Designing a minibinder for a YCII-related protein

A phenylalanine on one of the target's strands presents its aromatic ring to the binding site, flanked by a proline-containing loop and by helices that mix hydrophobic and charged side chains. The target is a YCII-related domain-containing protein from Prochlorococcus, and the binder is a helical protein of 63 residues. Every structure and outcome here comes from computational prediction, with no affinity measured.

Target sequence: MPFFIKTEIIKKEYLINHDLKQKIIHEHIDWIKKLKKEGINIKSGFLVDELKRPGDGGLLIIEINNYKNALKIIKNDPMIKNDLVEWKLNEWIDSNK

Starting binder: MFDYEKEFSRLLMEGKDKEIVKLWRDFLDYLKNTGDYNDENARLEYAMDDIVFSLDDQGKVDV

Predicted structure:
């Protein structure tokens, strides 16, 4: 089954009201948890460099049957719905099989 | 000036979950008291928020 990768960079708009962003982060964590409970092979996190420094953005990996279905799921991400990230969705092609 | 990014990176490396929560609270207080909101601090806060709330959801810390 194909793998899709969503990459993202946090926008300045993330510096909004602290109570609101905590709510959106809680919704994002719950959204991932719900998808995993539904049996979807999904992982989400942030990238760090060799010194564990963040700043290179987020990475989400999802295994699903096609790009259209991956996009349908990704658009429900609370971070995307609230326009807090610039993001891109790509299929990952394993060239070494 | 205290380097929140460097301390966060160290605590991640060492896996010190409770110390990450304490650093996170200190960083939020710093941002609130100074208004030092820029792209770098937004990215750092997002990383801290994500880890802290994930640890709380896993029951590893109490937020």
């Amino acid at each position: 089954m194909p793998f899709f990768i969503k990459t993202e960079i946090i926008k300045k708009e993330y510096l909004i009201n602290h109570d609101l962003k905590q709510k959106i982060i809680h919704e994002h964590i719950d959204w991932i948890k719900k998808l995993k409970k539904e049996g979807i092979n999904i992982k989400s996190g942030f990238l760090v460099d060799e010194l564990k420094r963040p700043g290179d953005g987020g990475l989400l990996i999802i295994e699903i049957n096609n790009y259209k279905n991956a996009l349908k799921i990704i658009k429900n991400d609370p971070m995307i719905k609230n326009d807090l990230v610039e993001w891109k969705l790509n299929e990952w092609i394993d060239s070494n099989k | 000036m205290f380097d929140y990014e460097k301390e966060f990176s160290r605590l991640l490396m060492e896996g010190k979950d409770k110390e990450i929560v304490k650093l996170w609270r200190d960083f939020l207080d710093y941002l609130k008291n100074t208004g030092d909101y820029n792209d770098e601090n937004a990215r750092l806060e997002y990383a801290m928020d994500d880890i802290v709330f994930s640890l709380d959801d896993q029951g590893k810390v109490d937020v």

Each round tries a mutation on the running best, which at first is the starting binder.

1. Problem: What does Y37V do, shrinking an aromatic side chain in a binder loop? Solution: Predicted binding is essentially unchanged, and the starting design stays. Tyr37 rests against the target's Leu15, and so does valine, which suggests that this contact does not require a ring.

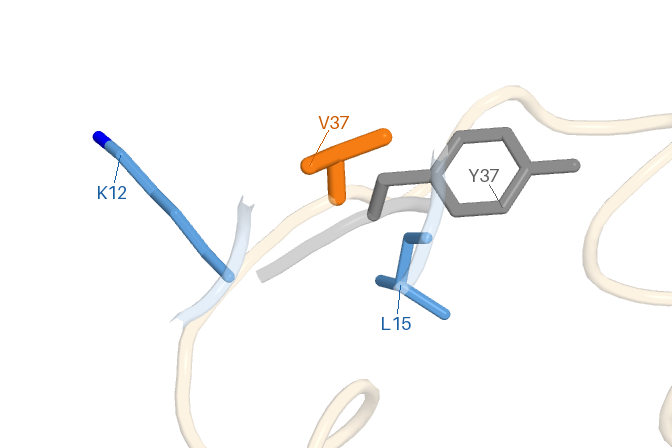
Y37V is shown with target Lys12 and Leu15, with the old side chain in gray, the new one in orange and target residues in blue. Dashes in these pictures mark polar contacts in a single prediction; the text goes by what most predictions agree on, which may be fewer bonds.

2. Problem: How does D50I fare, exchanging an acid for a hydrocarbon on the binder's third helix? Solution: It is predicted to improve binding and joins the running best. Both side chains contact the target's Phe46, but isoleucine probably suits that ring better, since burying a carboxylate means stripping away its water. The binder's Tyr46 also leaves target Ile25 for Gly57 and Gly58, forming a hydrogen bond to the Gly58 backbone.

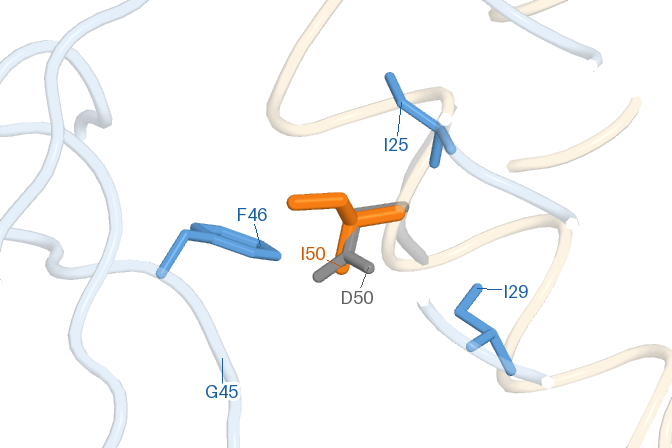
D50I is shown with target Ile25, Ile29, Gly45 and Phe46.

3. Problem: What follows from D49K, a charge reversal at the neighboring binder position? Solution: The variant is expected to be a far weaker binder, so Asp49 stays. In the running best, the aspartate lies against target Ile25. The lysine variant cannot be placed reliably on the target, leaving no new contacts to interpret. Repulsion from the target's nearby Lys21 is only a possibility.

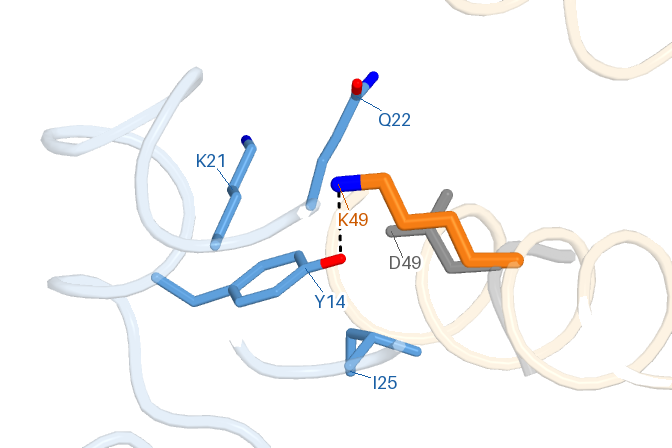
D49K is shown with target Tyr14, Lys21, Gln22 and Ile25.

4. Problem: Does L28V, which shortens a side chain on the binder's second helix, make a difference? Solution: Binding is predicted to stay about level, and Leu28 is retained. Leucine only grazes the target's His18 and Gln22, while valine makes no consistent contact. The position appears peripheral, with little interaction to lose.

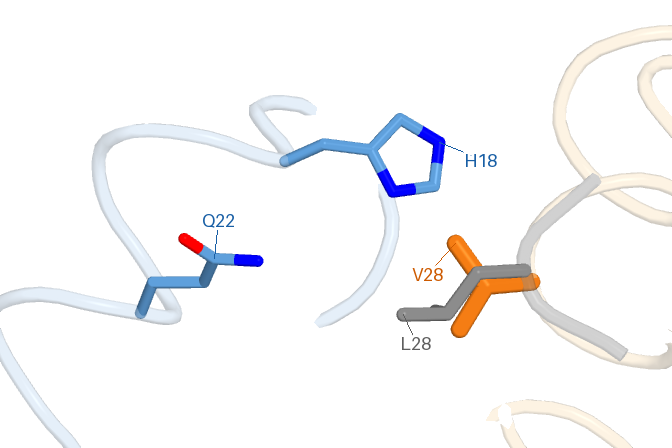
L28V is shown with target His18 and Gln22.

5. Problem: What happens when D39K reverses the charge at the start of the binder's third helix? Solution: The prediction hardly moves, and the mutation is left behind. Asp39 brushes target Lys12, and the new lysine brushes target Leu15. Neither is closely engaged, so water probably surrounds either charge and softens its effect.

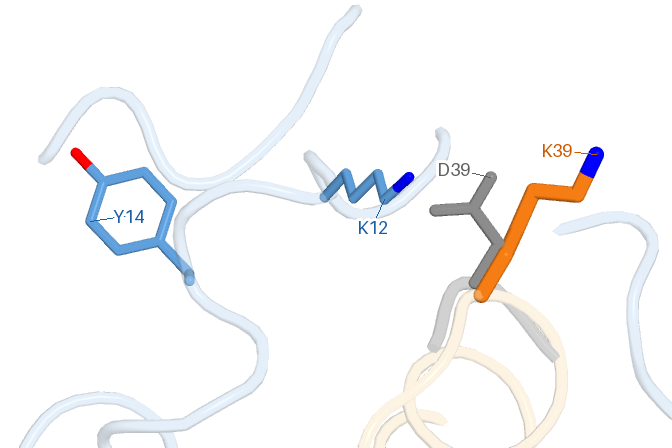
D39K is shown with target Lys12 and Tyr14.

6. Problem: How does the interface respond to A47I, which adds hydrophobic bulk midway along the third helix? Solution: This is predicted to impair binding severely, and Ala47 remains. Alanine already touches the target's Phe46 and Pro54, and isoleucine reaches no new partner. Meanwhile, binder Phe8 loses target Phe46, and binder Arg43 and Tyr46 lose target Gly55 and Gly57, respectively. The branched side chain may wedge apart surfaces that a methyl group lets meet.

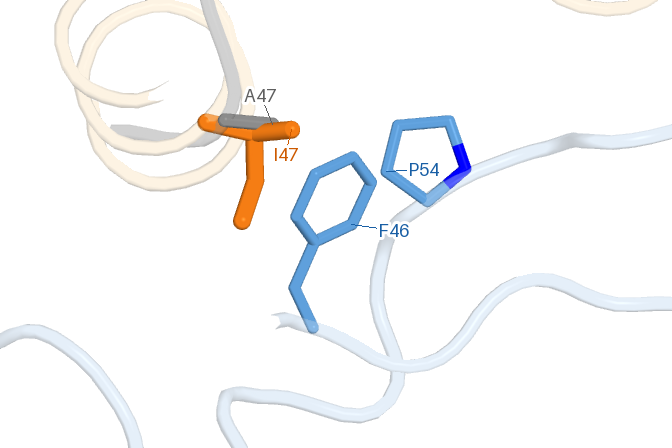
A47I is shown with target Phe46 and Pro54.

7. Problem: What comes of I51Y, placing an aromatic ring one turn farther along the same helix? Solution: The design is expected to be a stronger binder and becomes the running best, now D50I+I51Y. Tyrosine contacts target Phe46, as isoleucine did, while binder Leu12 gives up its own contact with that residue. A broad ring may cover the phenylalanine better than a branched chain can, although the unchanged partner alone does not establish why.

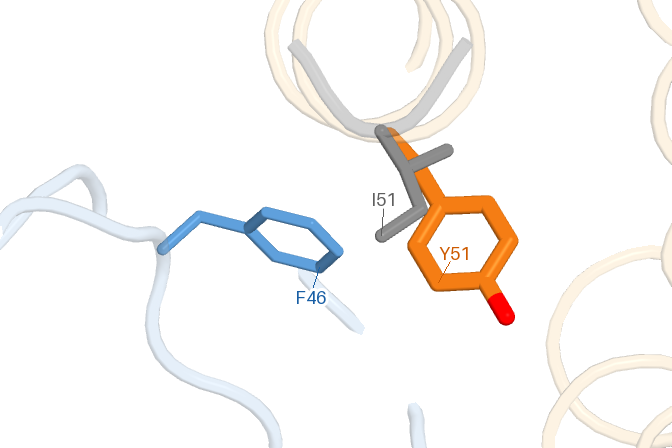
I51Y is shown with target Phe46.

8. Problem: What is the effect of F8V, trading a ring for a small branched side chain on the binder's first helix? Solution: It is predicted to diminish binding sharply, so Phe8 is kept. Phenylalanine spans the target's Phe46 and Pro54, whereas valine reaches only Pro54. Binder Ser9 also loses its hydrogen bonds to the backbone of target Lys52 and Arg53, bonding to that of Leu51 instead. The ring seems to help align the first helix with this target loop.

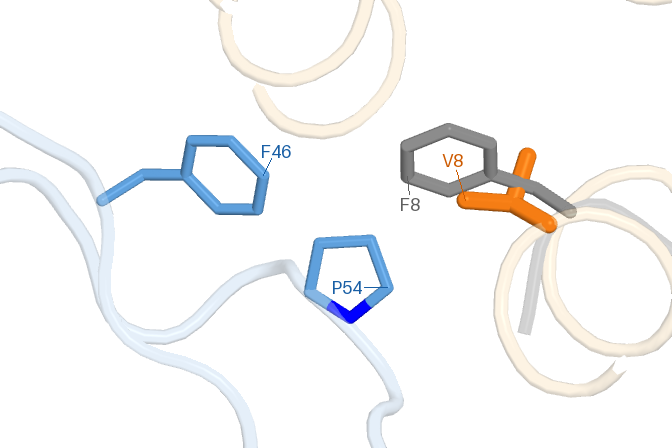
F8V is shown with target Phe46 and Pro54.

9. Problem: How does A47W fare, putting the largest side chain in place of the binder's alanine? Solution: A much weaker binder is expected, and the running best stands. Tryptophan keeps target Phe46 and Pro54 and adds Gly57 and Gly58. However, binder Glu5 and Arg43 lose contacts with the target loop, and binder Ser9 loses its hydrogen bond to target Arg53. As with isoleucine, extra bulk here probably disturbs the surrounding fit, even when the residue itself touches more of the target.

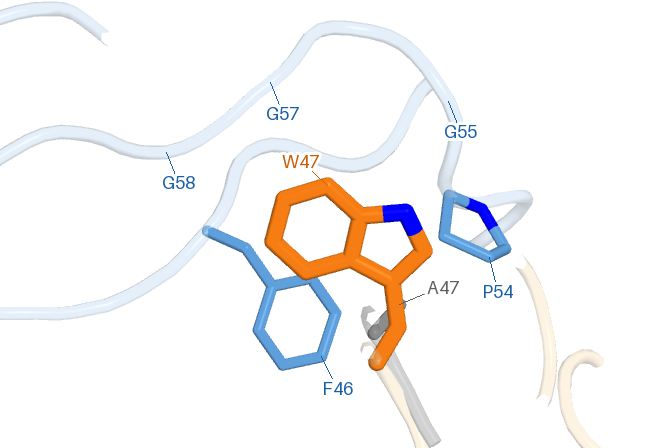
A47W is shown with target Phe46, Pro54, Gly55, Gly57 and Gly58.

10. Problem: What does E45L do, replacing a charged residue on the third helix with a hydrophobic one? Solution: The mutation is predicted to boost binding and is carried forward, giving E45L+D50I+I51Y. Glu45 touches target Leu15, forms a hydrogen bond with His18 and makes a salt bridge with Lys21. Leucine gives up those polar interactions and settles against target Tyr14 and Leu15. Covering this hydrophobic patch is plausibly worth more than polar pairings that must compete with water.

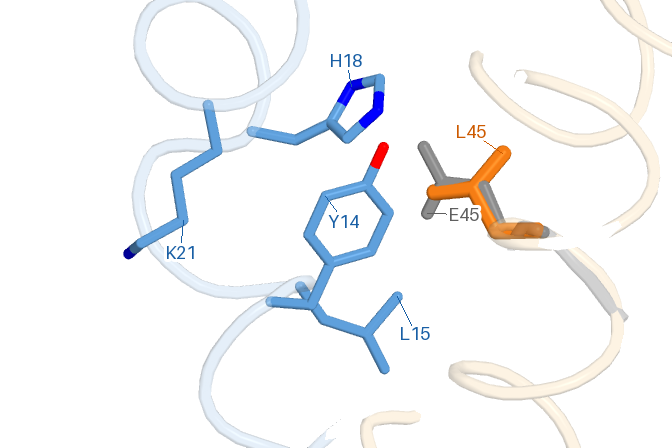
E45L is shown with target Tyr14, Leu15, His18 and Lys21.

11. Problem: What happens when D49W exchanges another of the binder's acids for a large aromatic group? Solution: It is predicted to impair binding and is not adopted. Asp49 now lies against target Tyr14 and forms a hydrogen bond with it. Tryptophan instead contacts target His18, Lys21, Gln22 and Ile25, and binder Leu45 loses Tyr14 too. The wider footprint apparently fails to repay the loss of these specific interactions.

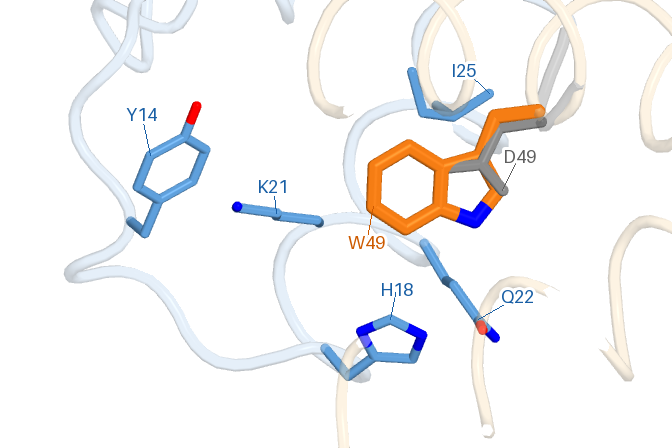
D49W is shown with target Tyr14, His18, Lys21, Gln22 and Ile25.

12. Problem: How does L12E behave, placing an acid on the binder's first helix near the target's Lys52? Solution: This variant is expected to be a far weaker binder, so Leu12 stays. Leucine sits against Lys52, but glutamate only skims it and target Phe46, with no salt bridge. Binder Tyr46 also loses its hydrogen bond to target Gly58. A charge may be poorly accommodated this close to the hydrophobic center of the interface.

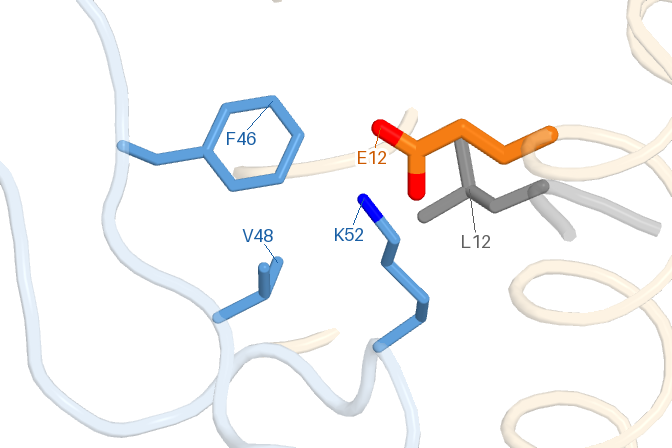
L12E is shown with target Phe46, Val48 and Lys52.

13. Problem: What follows from Y51V, swapping the binder's tyrosine for a compact hydrocarbon? Solution: Binding is predicted to diminish greatly, and Tyr51 is retained. Valine still touches target Phe46, but binder Phe8 no longer does, and binder Tyr46 loses packing against target Glu8 and Gly57. Tyrosine outranks both isoleucine and valine here, suggesting that its size or flat shape supports the whole cluster around Phe46.

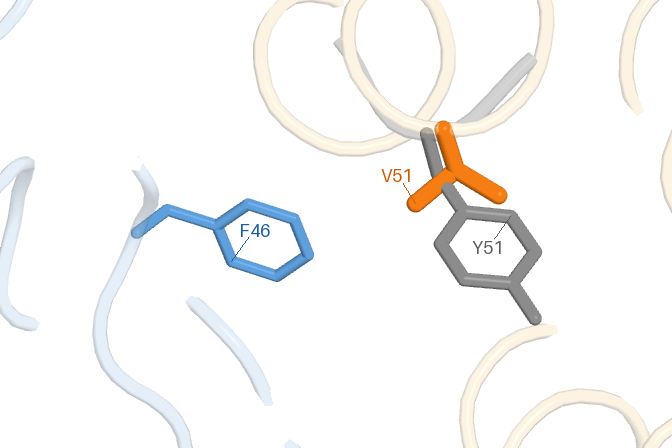
Y51V is shown with target Phe46.

14. Problem: What does L45F do, keeping this binder position hydrophobic while making it aromatic? Solution: A weaker binder is expected, and Leu45 remains. Leucine contacts the target's Tyr14 and Leu15, whereas phenylalanine contacts Leu15 and Lys21. Like the earlier glutamate, it misses Tyr14, so shape seems to matter along with hydrophobicity.

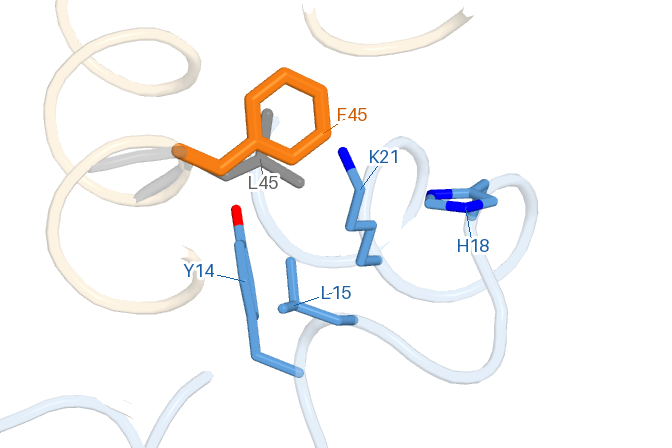
L45F is shown with target Tyr14, Leu15, His18 and Lys21.

15. Problem: How does D57A fare, removing a charge near the end of the binder's third helix? Solution: Predicted binding is about the same, leaving the running best as it is. Asp57 touches target Ile29 and forms a salt bridge with Lys33, but it also sits near the target's negatively charged Asp30. Alanine has only glancing contact with Ile29 and Lys33. Losing an attraction and a repulsion together may roughly cancel out.

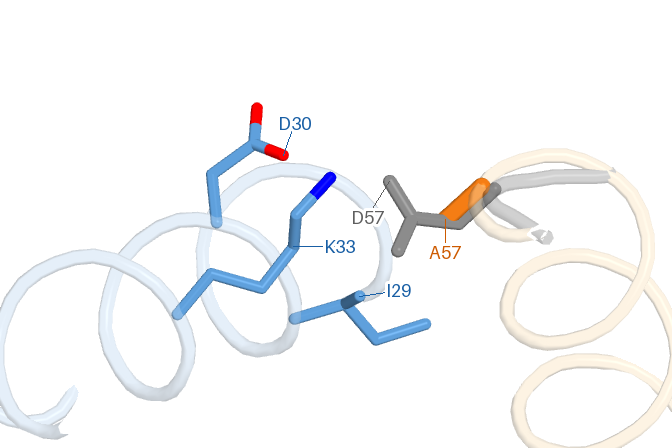
D57A is shown with target Ile29, Asp30 and Lys33.

16. Problem: What is the effect of Y37F, which removes the hydroxyl from the binder's loop tyrosine? Solution: No appreciable change in binding is predicted, and Tyr37 stays. Both rings lie against the target's Leu15 and Ile16. Together with the valine result, this suggests a tolerant position where several kinds of nonpolar surface will serve.

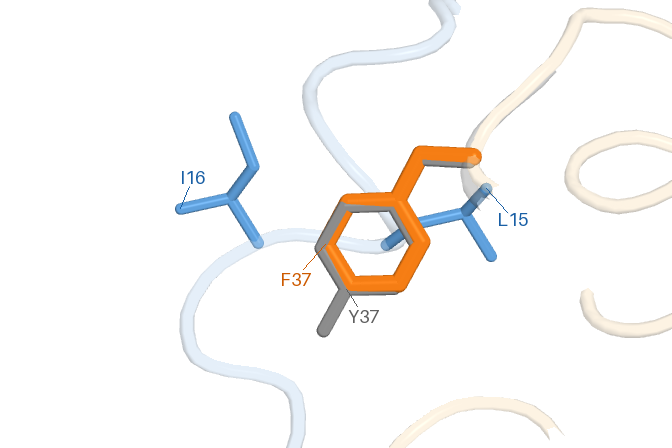
Y37F is shown with target Leu15 and Ile16.

17. Problem: What comes of Y46I, replacing a tyrosine on the third helix with a branched hydrocarbon? Solution: It is predicted to impair binding heavily and is set aside. Tyr46 nestles among target Glu8, Ile10, Gly57, Gly58 and Met79, with hydrogen bonds to Glu8 and the Gly58 backbone. Isoleucine keeps only Ile10 of these partners and otherwise meets target Lys21 and Ile25. It probably lacks both the reach and the polar tip that this pocket favors.

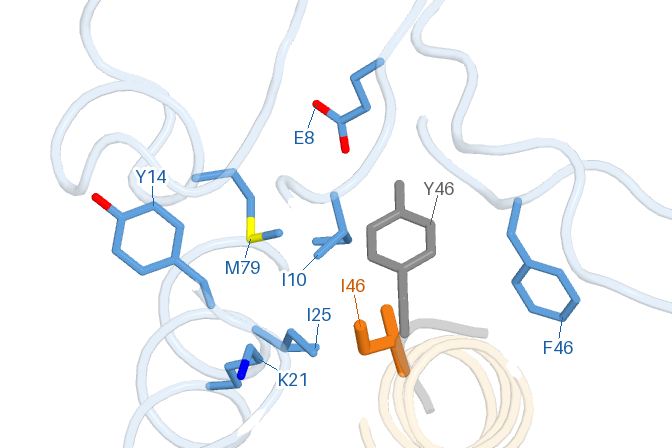
Y46I is shown with target Glu8, Ile10, Tyr14, Lys21, Ile25, Phe46 and Met79.

18. Problem: How does L12K behave, bringing a positive charge to the binder's first helix? Solution: The result is expected to be a much weaker binder, so leucine is kept. Lysine preserves the contact with target Lys52 and even adds a hydrogen bond to its backbone, so its own contacts do not explain the drop. Because glutamate also fares badly, repulsion is unlikely to be the whole story. Leucine's hydrophobic packing, perhaps partly within the binder, may be what counts.

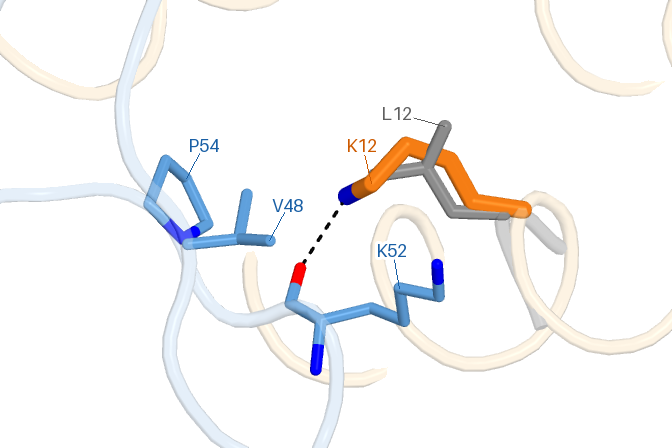
L12K is shown with target Val48, Lys52 and Pro54.

19. Problem: What happens with Y46F, which keeps this binder ring and removes its hydroxyl? Solution: The mutation is predicted to diminish binding markedly, and Tyr46 stays. Phenylalanine retains target Ile10 and Met79 and picks up Tyr14 and Ile25, but the hydrogen bonds to Glu8 and Gly58 disappear. Since only an oxygen is removed, the large loss points to the hydroxyl as an anchor, in contrast to the dispensable one on binder Tyr37.

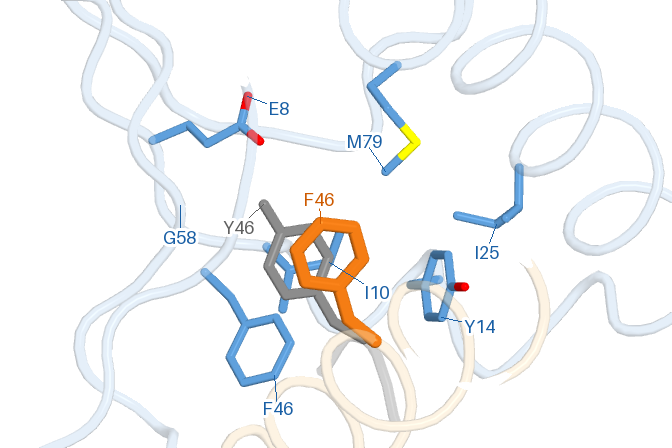
Y46F is shown with target Glu8, Ile10, Tyr14, Ile25, Phe46, Gly58 and Met79.

The best design overall is E45L+D50I+I51Y. It is expected to be a far stronger binder than the starting design, and its interface is modelled with confidence.

Final binder: MFDYEKEFSRLLMEGKDKEIVKLWRDFLDYLKNTGDYNDENARLLYAMDIYVFSLDDQGKVDV

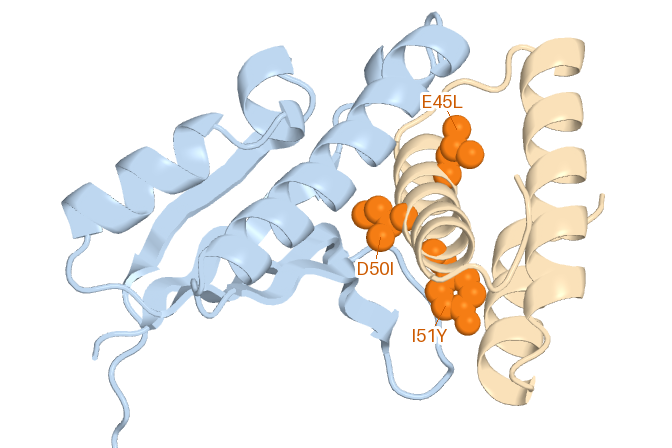
The final complex is shown with the target in pale blue, the binder in pale orange and the side chains of E45L+D50I+I51Y as orange spheres.

Against this target, the predictions favor a closely fitted hydrophobic cluster around its Phe46 and Pro54. The binder supplies aromatic rings at Phe8 and Tyr51, an aliphatic side chain at Ile50 and a very small one at Ala47. Beside that cluster, they favor uncharged leucines, with binder Leu12 against target Lys52 and binder Leu45 against target Tyr14 and Leu15.

The favored polar groups are precisely placed. Binder Tyr46 brings a hydroxyl to target Glu8 and the Gly58 backbone, and binder Asp49, which bonds to target Tyr14, is preferred over lysine or tryptophan. Binder Ser9 bonds to the target loop's backbone, although no mutation tests it directly. Salt bridges at the rim seem to matter less, and binder positions 28, 37, 39 and 57 tolerate the substitutions tried.

The predictions argue against adding bulk at binder position 47, shrinking the rings at 8 or 51, placing either charge at 12, enlarging Leu45 to phenylalanine or removing the hydroxyl of Tyr46. A side chain that touches more of the target can still lower predicted binding, so each change is best judged together with what happens to its neighbors.